User: What is the target, and where does the binder sit?

Expert: It is CSEP0319, a putative effector protein from Blumeria, possibly just one domain of it. The modelled site is mostly loops, with adjoining helix and strand residues. All structures and binding changes here are computed, not measured.

User: The target is: MKIGTVILFFGLPLVSSMFGRPSGPDCRATGITAKCHNVNFSSSRIEKAMKKAMKVYKLPRGLWEQNELSYIGYHPENGHEICYPLTMTRNEITESGGIQAFVYLNQVCRFSTVMQMFSDGQFTTHNDCEIIRK

The starting nanobody, numbered sequentially rather than by an antibody scheme, is: EVQLQASGGGLVQAGGSLRLSCAASGSILDIYSMAWYRQSPGKERELVAKSTKGGNTYADSVKGRFTISNDAAKNTVDLQMNSLKPEDTAVYYCNAVYLKEDDDEYALPIVWGQGTQVTVSS

The predicted pose of the binder on its target:
């Protein structure tokens, strides 16, 4: 049989991925805080949203948007990126005037960024939140 | 969960009018905004008009021709489109930002309706 078990040969990128994959915990945002307007999102809050996003990611693609997961696109350095909403307390929503905040991550649950939107009376644009790394 | 149903598209000659309607249904705690977007072939989806508790906003290209209005009792938003031009040809989408409770916390997710085709002939 020729190496047309080439499927196994084409699995070499997966093997290379195994050897070259960064080791580290999935769905971790250790040392990361995001400041969106007057709301601060701690690492644990970011991680909670990332874990919820990955539960939805395991569903069929047709179910993502109704479960609040959005596909952003392919990024050469991060792969397939998705975003998922962050939760807030009632006071945080009221005091911020109703910001929307979203965590961006890739398909292996690696943190990318947090973005915010304001829906109040103006055209909505996505703006970066301030990302603080320790 | 909240669902949006959009309707009212069609074919119309230039200078004509259409009225689009979008209704939100489901478990609705509060709606922060409802908006109309449009997407022409080969272009990105763009905001056309948005209704919030603080008022209405419009894209420059539609000001004076389009009017967004809402009925909070029915959770609907309409887009009255007058003086239509061929450049208004697009698939029109509505969306809403609503308050969702999640594990004793809250989020402001976006929900989208299905598109409705508007075609304006010369």
């Amino acid at each position: 049989m020729k190496i047309g078990t080439v499927i196994l040969f084409f699995g070499l990128p997966l093997v290379s991925s195994m050897f070259g994959r960064p080791s580290g915990p999935d769905c971790r945002a250790t040392g990361i805080t995001a400041k969106c307007h007057n709301v601060n999102f701690s690492s644990s809050r970011i991680e909670k949203a990332m874990k919820k996003a990955m539960k939805v990611y395991k569903l069929p693609r047709g179910l993502w948007e109704q479960n609040e997961l959005s596909y952003i696109g392919y990024h050469p350095e991060n792969g397939h990126e998705i975003c998922y909403p962050l939760t807030m307390t009632r006071n945080e929503i009221t005091e911020s005037g109703g910001i929307q905040a979203f965590v961006y991550l890739n398909q292996v649950c690696r943190f990318s960024t947090v973005m915010q939107m304001f829906s109040d009376g103006q055209f909505t644009t996505h703006n970066d939140c301030e990302i603080i790394r320790k | 969960e909240v669902q949006l149903q959009a309707s009212g598209g069609g074919l119309v000659q230039a200078g004509g009018s259409l009225r689009l309607s979008c209704a939100a249904s489901g478990s609705i705690l509060d709606i922060y905004s409802m908006a109309w977007y449009r997407q022409s072939p080969g272009k990105e989806r763009e905001l056309v008009a948005k209704s919030t508790k603080g008022g209405n906003t419009y894209a420059d290209s539609v000001k004076g021709r389009f009017t967004i209005s809402n009925d909070a009792a029915k959770n609907t938003v309409d887009l009255q489109m007058n003086s239509l031009k061929p450049e208004d040809t697009a698939v029109y989408y509505c969306n809403a930002v609503y308050l969702k409770e999640d594990d004793d916390e809250y989020a402001l997710p976006i929900v989208w309706g299905q598109g409705t085709q508007v075609t304006v002939s010369s």

Each mutant builds on the incumbent, the best binder so far. What about Y to D at position 58, A to I at 59, L to Q at 99 and Y to D at 106?

Expert: In CDR2, Y58 and A59 graze target F123. In CDR3, L99 brushes target R90 and I93, while Y106 packs against both and forms a backbone hydrogen bond with target M88. The predicted loss is large, with no reliable pose. Losing the well-packed ring is a plausible cause, though not isolated.

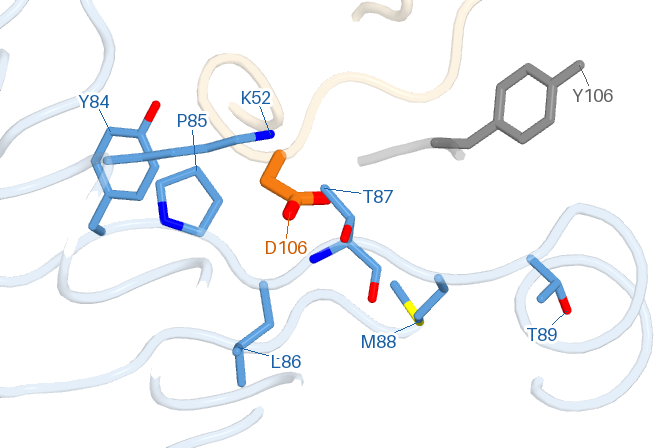
Y to D at 106, overlaid on the incumbent's pose near target T87, M88 and T89, with the old side chain gray, the new orange and the target blue. Dashes in these pictures mark polar contacts in a single prediction; the text follows the consensus of the predictions, so the two can differ.

User: G to P at position 54 and I to L at 110?

Expert: G54 in CDR2 skims target D120, and I110 in CDR3 rests on target F102. Predicted binding is reduced, and the pose is uncertain. Proline may strain CDR2, but either mutation could be responsible.

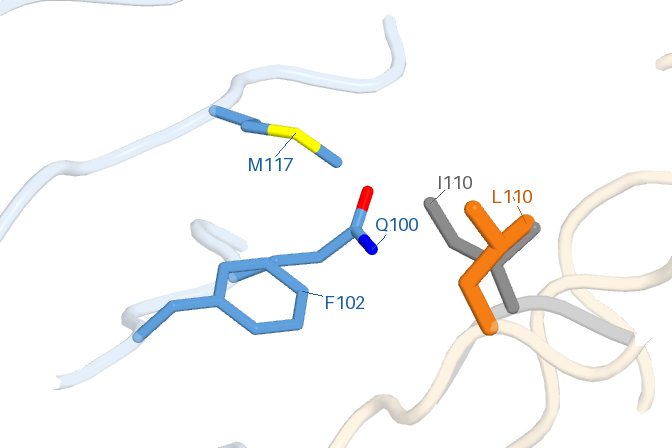
I to L at 110, near target Q100, F102 and M117.

User: A to I at position 107 and I to S at 110?

Expert: A107 in CDR3 contacts target T87, and I110 contacts target F102. This brings a large predicted gain and a new incumbent. I107 reaches target E68, P85 and T87, while S110 has no stable partner. The pose shifts, dropping contacts from binder V97, Y98 and P109. Isoleucine probably fills space that alanine leaves empty, though serine may contribute.

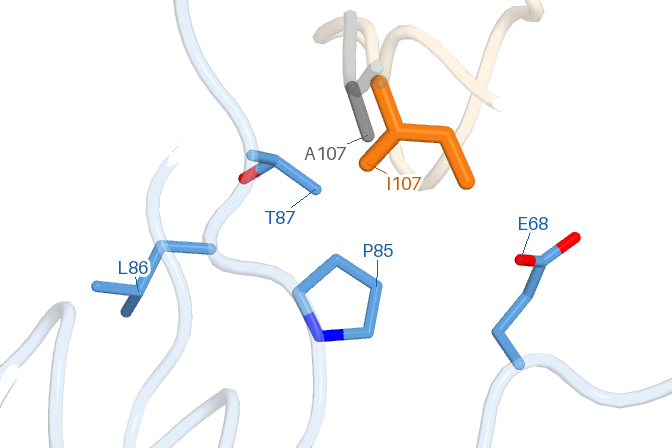
A to I at 107, beside target E68, P85 and T87.

User: Y to N at position 32 and Y to Q at 106?

Expert: Y32 in CDR1 lies against target G97 and G98, hydrogen-bonding to the G97 backbone. Y106 meets target M88, R90 and I93. Computed binding goes down sharply, leaving no dependable pose. Glycines expose flat backbone that a ring can cover, and smaller amides likely replace either tyrosine poorly.

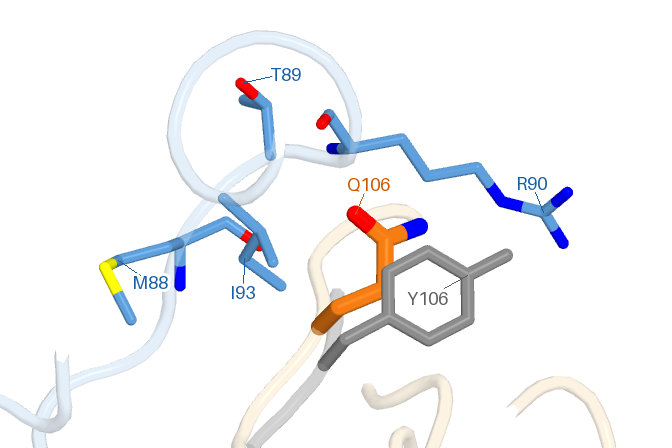
Y to Q at 106, near target M88, R90 and I93.

User: Y to D at position 32, Y to V at 106, L to I at 108 and S to K at 110?

Expert: The tyrosines sit as just described, and S110 is free. L108 in CDR3 packs against target I93, G98 and Q100, with its backbone hydrogen-bonded to Q100. Predicted affinity decreases greatly, and no convincing pose emerges. Removing both rings while reshaping residue 108 probably sacrifices too much packing.

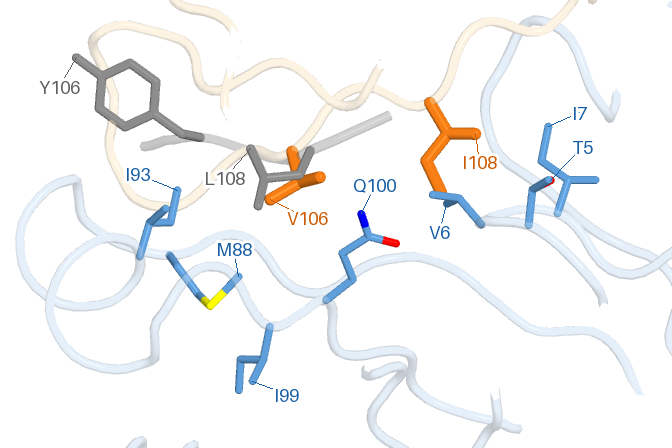
Y to V at 106 and L to I at 108, overlaid on the incumbent's pose near target M88, I93 and Q100.

User: D to T at position 102?

Expert: D102 in CDR3 forms a salt bridge with target K52 and contacts target T87. Predicted binding is essentially unchanged, so the incumbent stays. T102 only grazes T87, but binder D103, already paired with K52, now packs against it too. That neighboring acid may make the first dispensable.

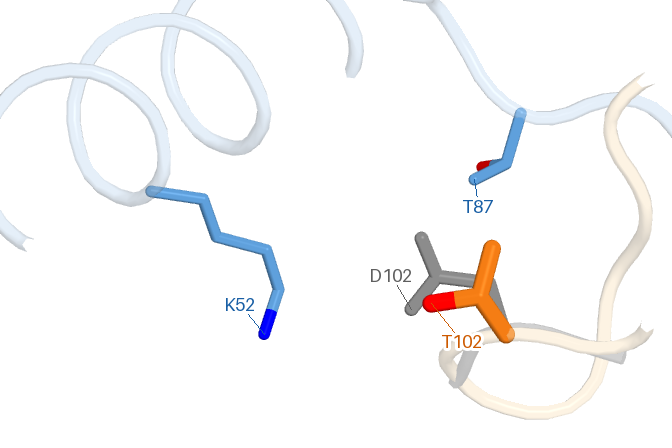
D to T at 102, with target K52 and T87.

User: D to E at position 30, K to Y at 100, D to N at 102 and L to I at 108?

Expert: D30 in CDR1 brushes target R90. Binder K100 and D102 form salt bridges with target E68 and K52 respectively, and L108 lies against target I93, G98 and Q100. The result is a large predicted loss, without a trustworthy pose. Since residue 102 can shed its charge, suspicion falls more on losing the lysine or moving leucine's branch closer to the backbone.

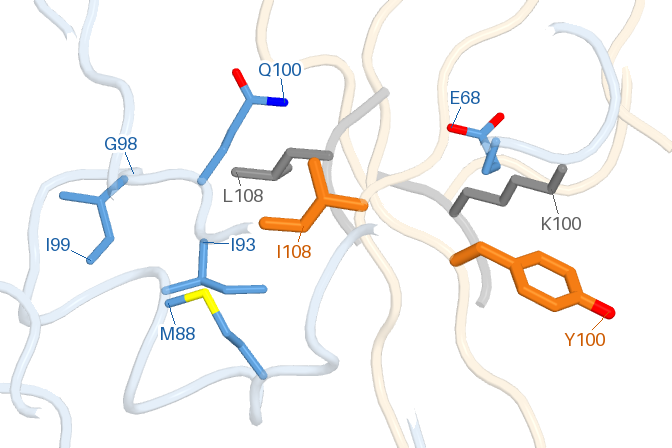
L to I at 108 and K to Y at 100, near target E68, I93, G98 and Q100.

User: P to K at position 109?

Expert: P109 in CDR3 makes only glancing contact with target E68. Predicted affinity increases, and this mutant becomes the incumbent. K109 packs against E68 and forms a salt bridge, the likely source of the gain. The pose also shifts: framework Y37 hydrogen-bonds to the target D120 backbone and binder L99 settles on target I93, while binder Y106 and L108 give up some packing.

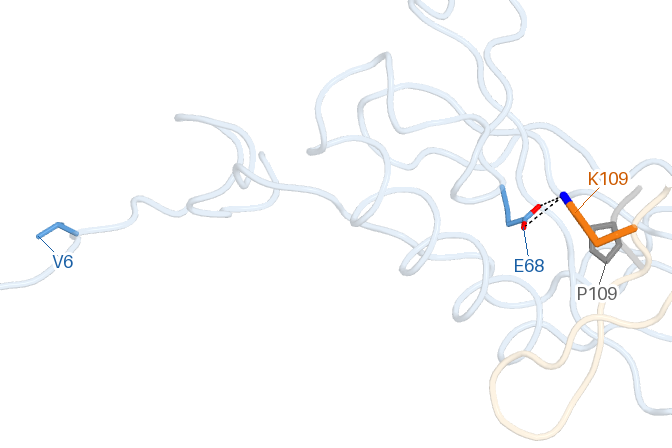
P to K at 109, with target V6 and E68.

User: I to N at position 28, K to G at 53, G to D at 54 and L to M at 99?

Expert: The first three, in CDR1 and CDR2, have no lasting target contacts, and L99 rests on target R90 and I93. Predicted binding is improved, so all four carry forward. M99 keeps leucine's partners, D54 grazes target T94, and binder Y106 regains target I93. These small differences don't clearly explain the gain.

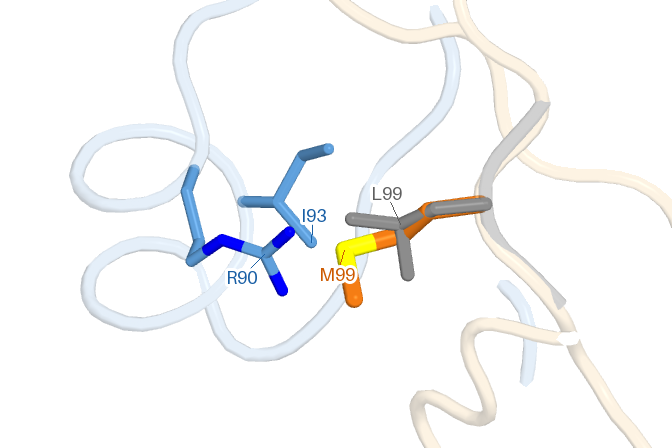
L to M at 99, beside target R90 and I93.

User: L to I at position 29, N to K at 56, V to T at 97 and E to P at 101?

Expert: Only V97, in CDR3, has a steady partner, target S119. Computed binding holds about level, and the incumbent remains. T97 keeps that contact, probably because it resembles valine in shape, and the other three still make none.

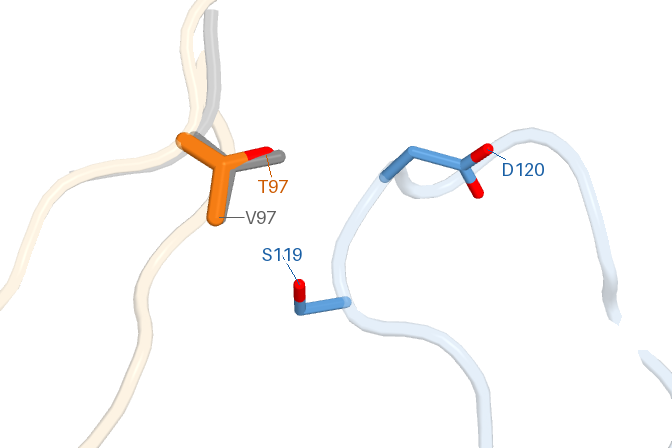
V to T at 97, near target S119 and D120.

User: D to Q at position 103 and Y to Q at 106?

Expert: D103 in CDR3 forms salt bridges with target K48 and K52. Y106 packs on target R90 and I93, hydrogen-bonding to R90 and the M88 backbone. Predicted binding is greatly reduced. Neutral Q103 merely brushes the lysines. Q106 keeps the backbone bond and R90 packing but loses I93 and the R90 hydrogen bond. Both lost charge and lost ring surface may matter.

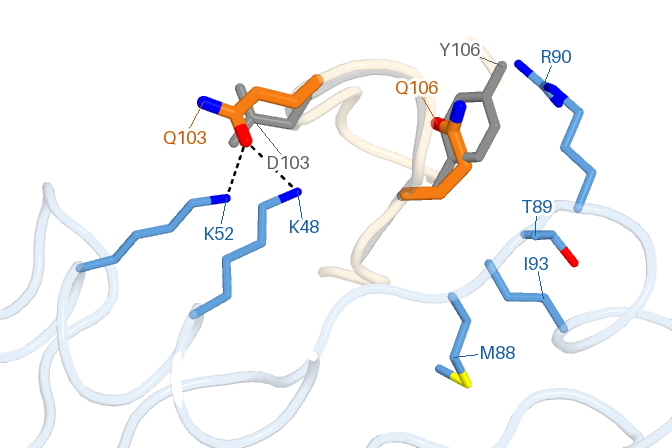
Y to Q at 106 and D to Q at 103, near target K48, K52, R90 and I93.

User: Y to K at position 106 and I to N at 107?

Expert: Y106 holds those same contacts, and I107 covers target E68, P85 and T87. Computed binding goes down steeply, with no credible pose. Lysine could repel target R90, and asparagine offers less nonpolar surface than isoleucine.

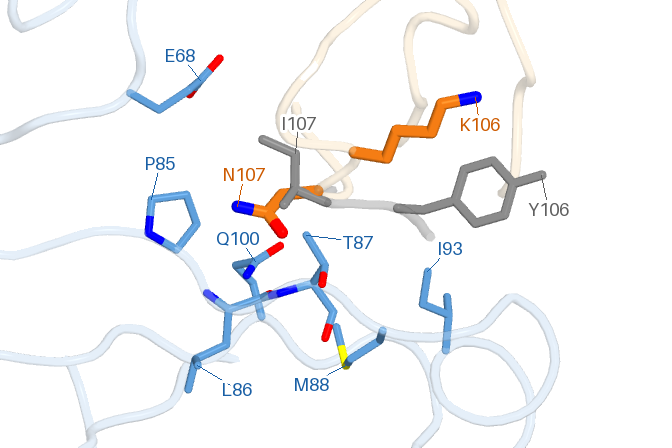
Y to K at 106 and I to N at 107, overlaid on the incumbent's pose near target P85, T87 and M88.

User: D to E at position 54, V to I at 97, M to L at 99 and D to G at 104?

Expert: D54 skims target T94, V97 contacts target S119, M99 meets target R90 and I93, and D104 is free. Predicted affinity is about the same, so nothing carries forward. I97 and L99 keep those partners, while E54 and G104 have none. Methionine alone therefore seems unlikely to explain the earlier gain.

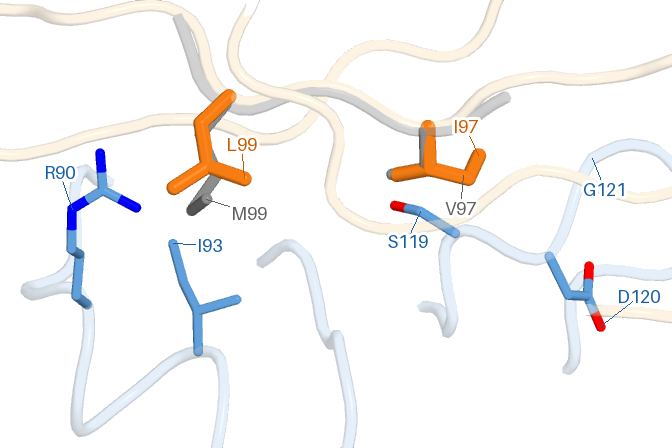
M to L at 99 and V to I at 97, near target R90, I93 and S119.

User: Y to F at position 32, D to Y at 102, E to L at 105 and Y to L at 106?

Expert: Y32 hydrogen-bonds to the backbone of target G97 and G98, and D102 pairs with target K52. E105 in CDR3 hydrogen-bonds to target T87, and Y106 to target M88 and R90. This is a predicted loss. F32 and L106 retain much of the packing, Y102 moves to target N67 and E68, and L105 contacts target Y84, P85 and T87. All those original polar bonds disappear, apparently outweighing new ones, including salt bridges from binder D104 to target K48 and K52.

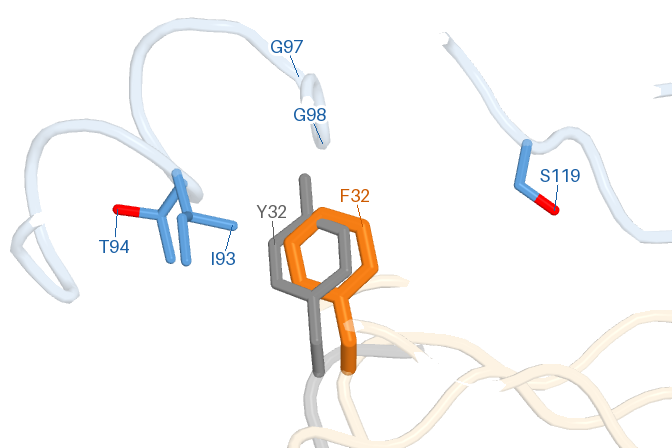
Y to F at 32, near target I93, T94, G97 and G98.

User: M to L at position 99, I to T at 107, L to Y at 108 and S to N at 110?

Expert: M99 contacts target R90 and I93, and I107 target E68, P85 and T87. L108 meets target I93, G98 and Q100, and S110 now rests on target F123. Predicted affinity decreases markedly, and no reliable pose forms. Leucine is tolerated at 99, so likelier causes are threonine underfilling its site or tyrosine crowding its own.

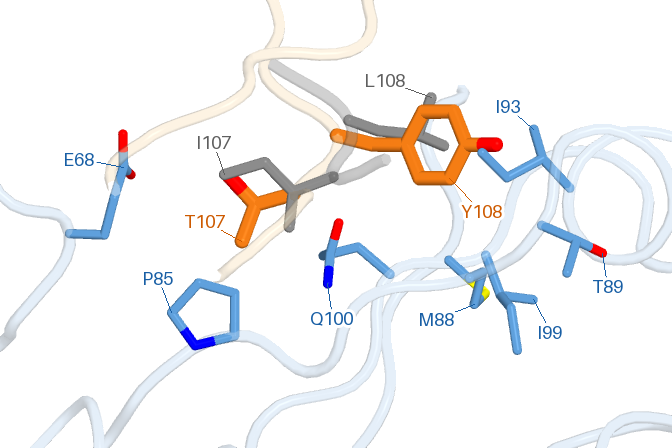
L to Y at 108 and I to T at 107, overlaid on the incumbent's pose near target E68, P85, I93 and Q100.

User: Which design is best overall, and what does this target want?

Expert: The best carries N28, G53, D54, M99, I107, K109 and S110, with a large predicted gain over the start and a confidently modelled interface: EVQLQASGGGLVQAGGSLRLSCAASGSNLDIYSMAWYRQSPGKERELVAKSTGDGNTYADSVKGRFTISNDAAKNTVDLQMNSLKPEDTAVYYCNAVYMKEDDDEYILKSVWGQGTQVTVSS

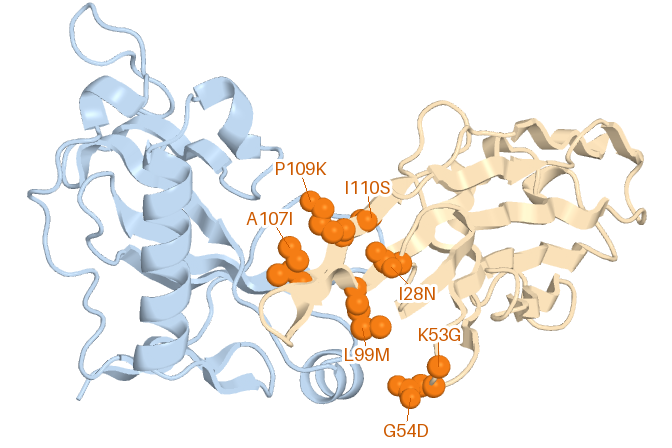
The final complex, target pale blue and binder pale orange, with side chains that differ from the start as orange spheres.

Expert: The predictions favor an interface led by CDR3. Its core is tyrosine at 106 against target R90 and I93, isoleucine at 107 over target P85 and T87, and leucine at 108 against target I93 and G98. Tyrosine at 32 covers the target's glycine pair, and glutamate at 105 hydrogen-bonds to target T87.

They also favor matched charges: lysines at 100 and 109 for target E68, and aspartate at 103 for target K48 and K52. Position 102 tolerates threonine, and 97 and 99 accept similar side chains.

Avoid trading the two tyrosines for small or charged residues, making 107 polar, reshaping 108 or stripping the hydrogen-bonding groups. Those predicted losses all come from combined mutations, so each position's share remains uncertain.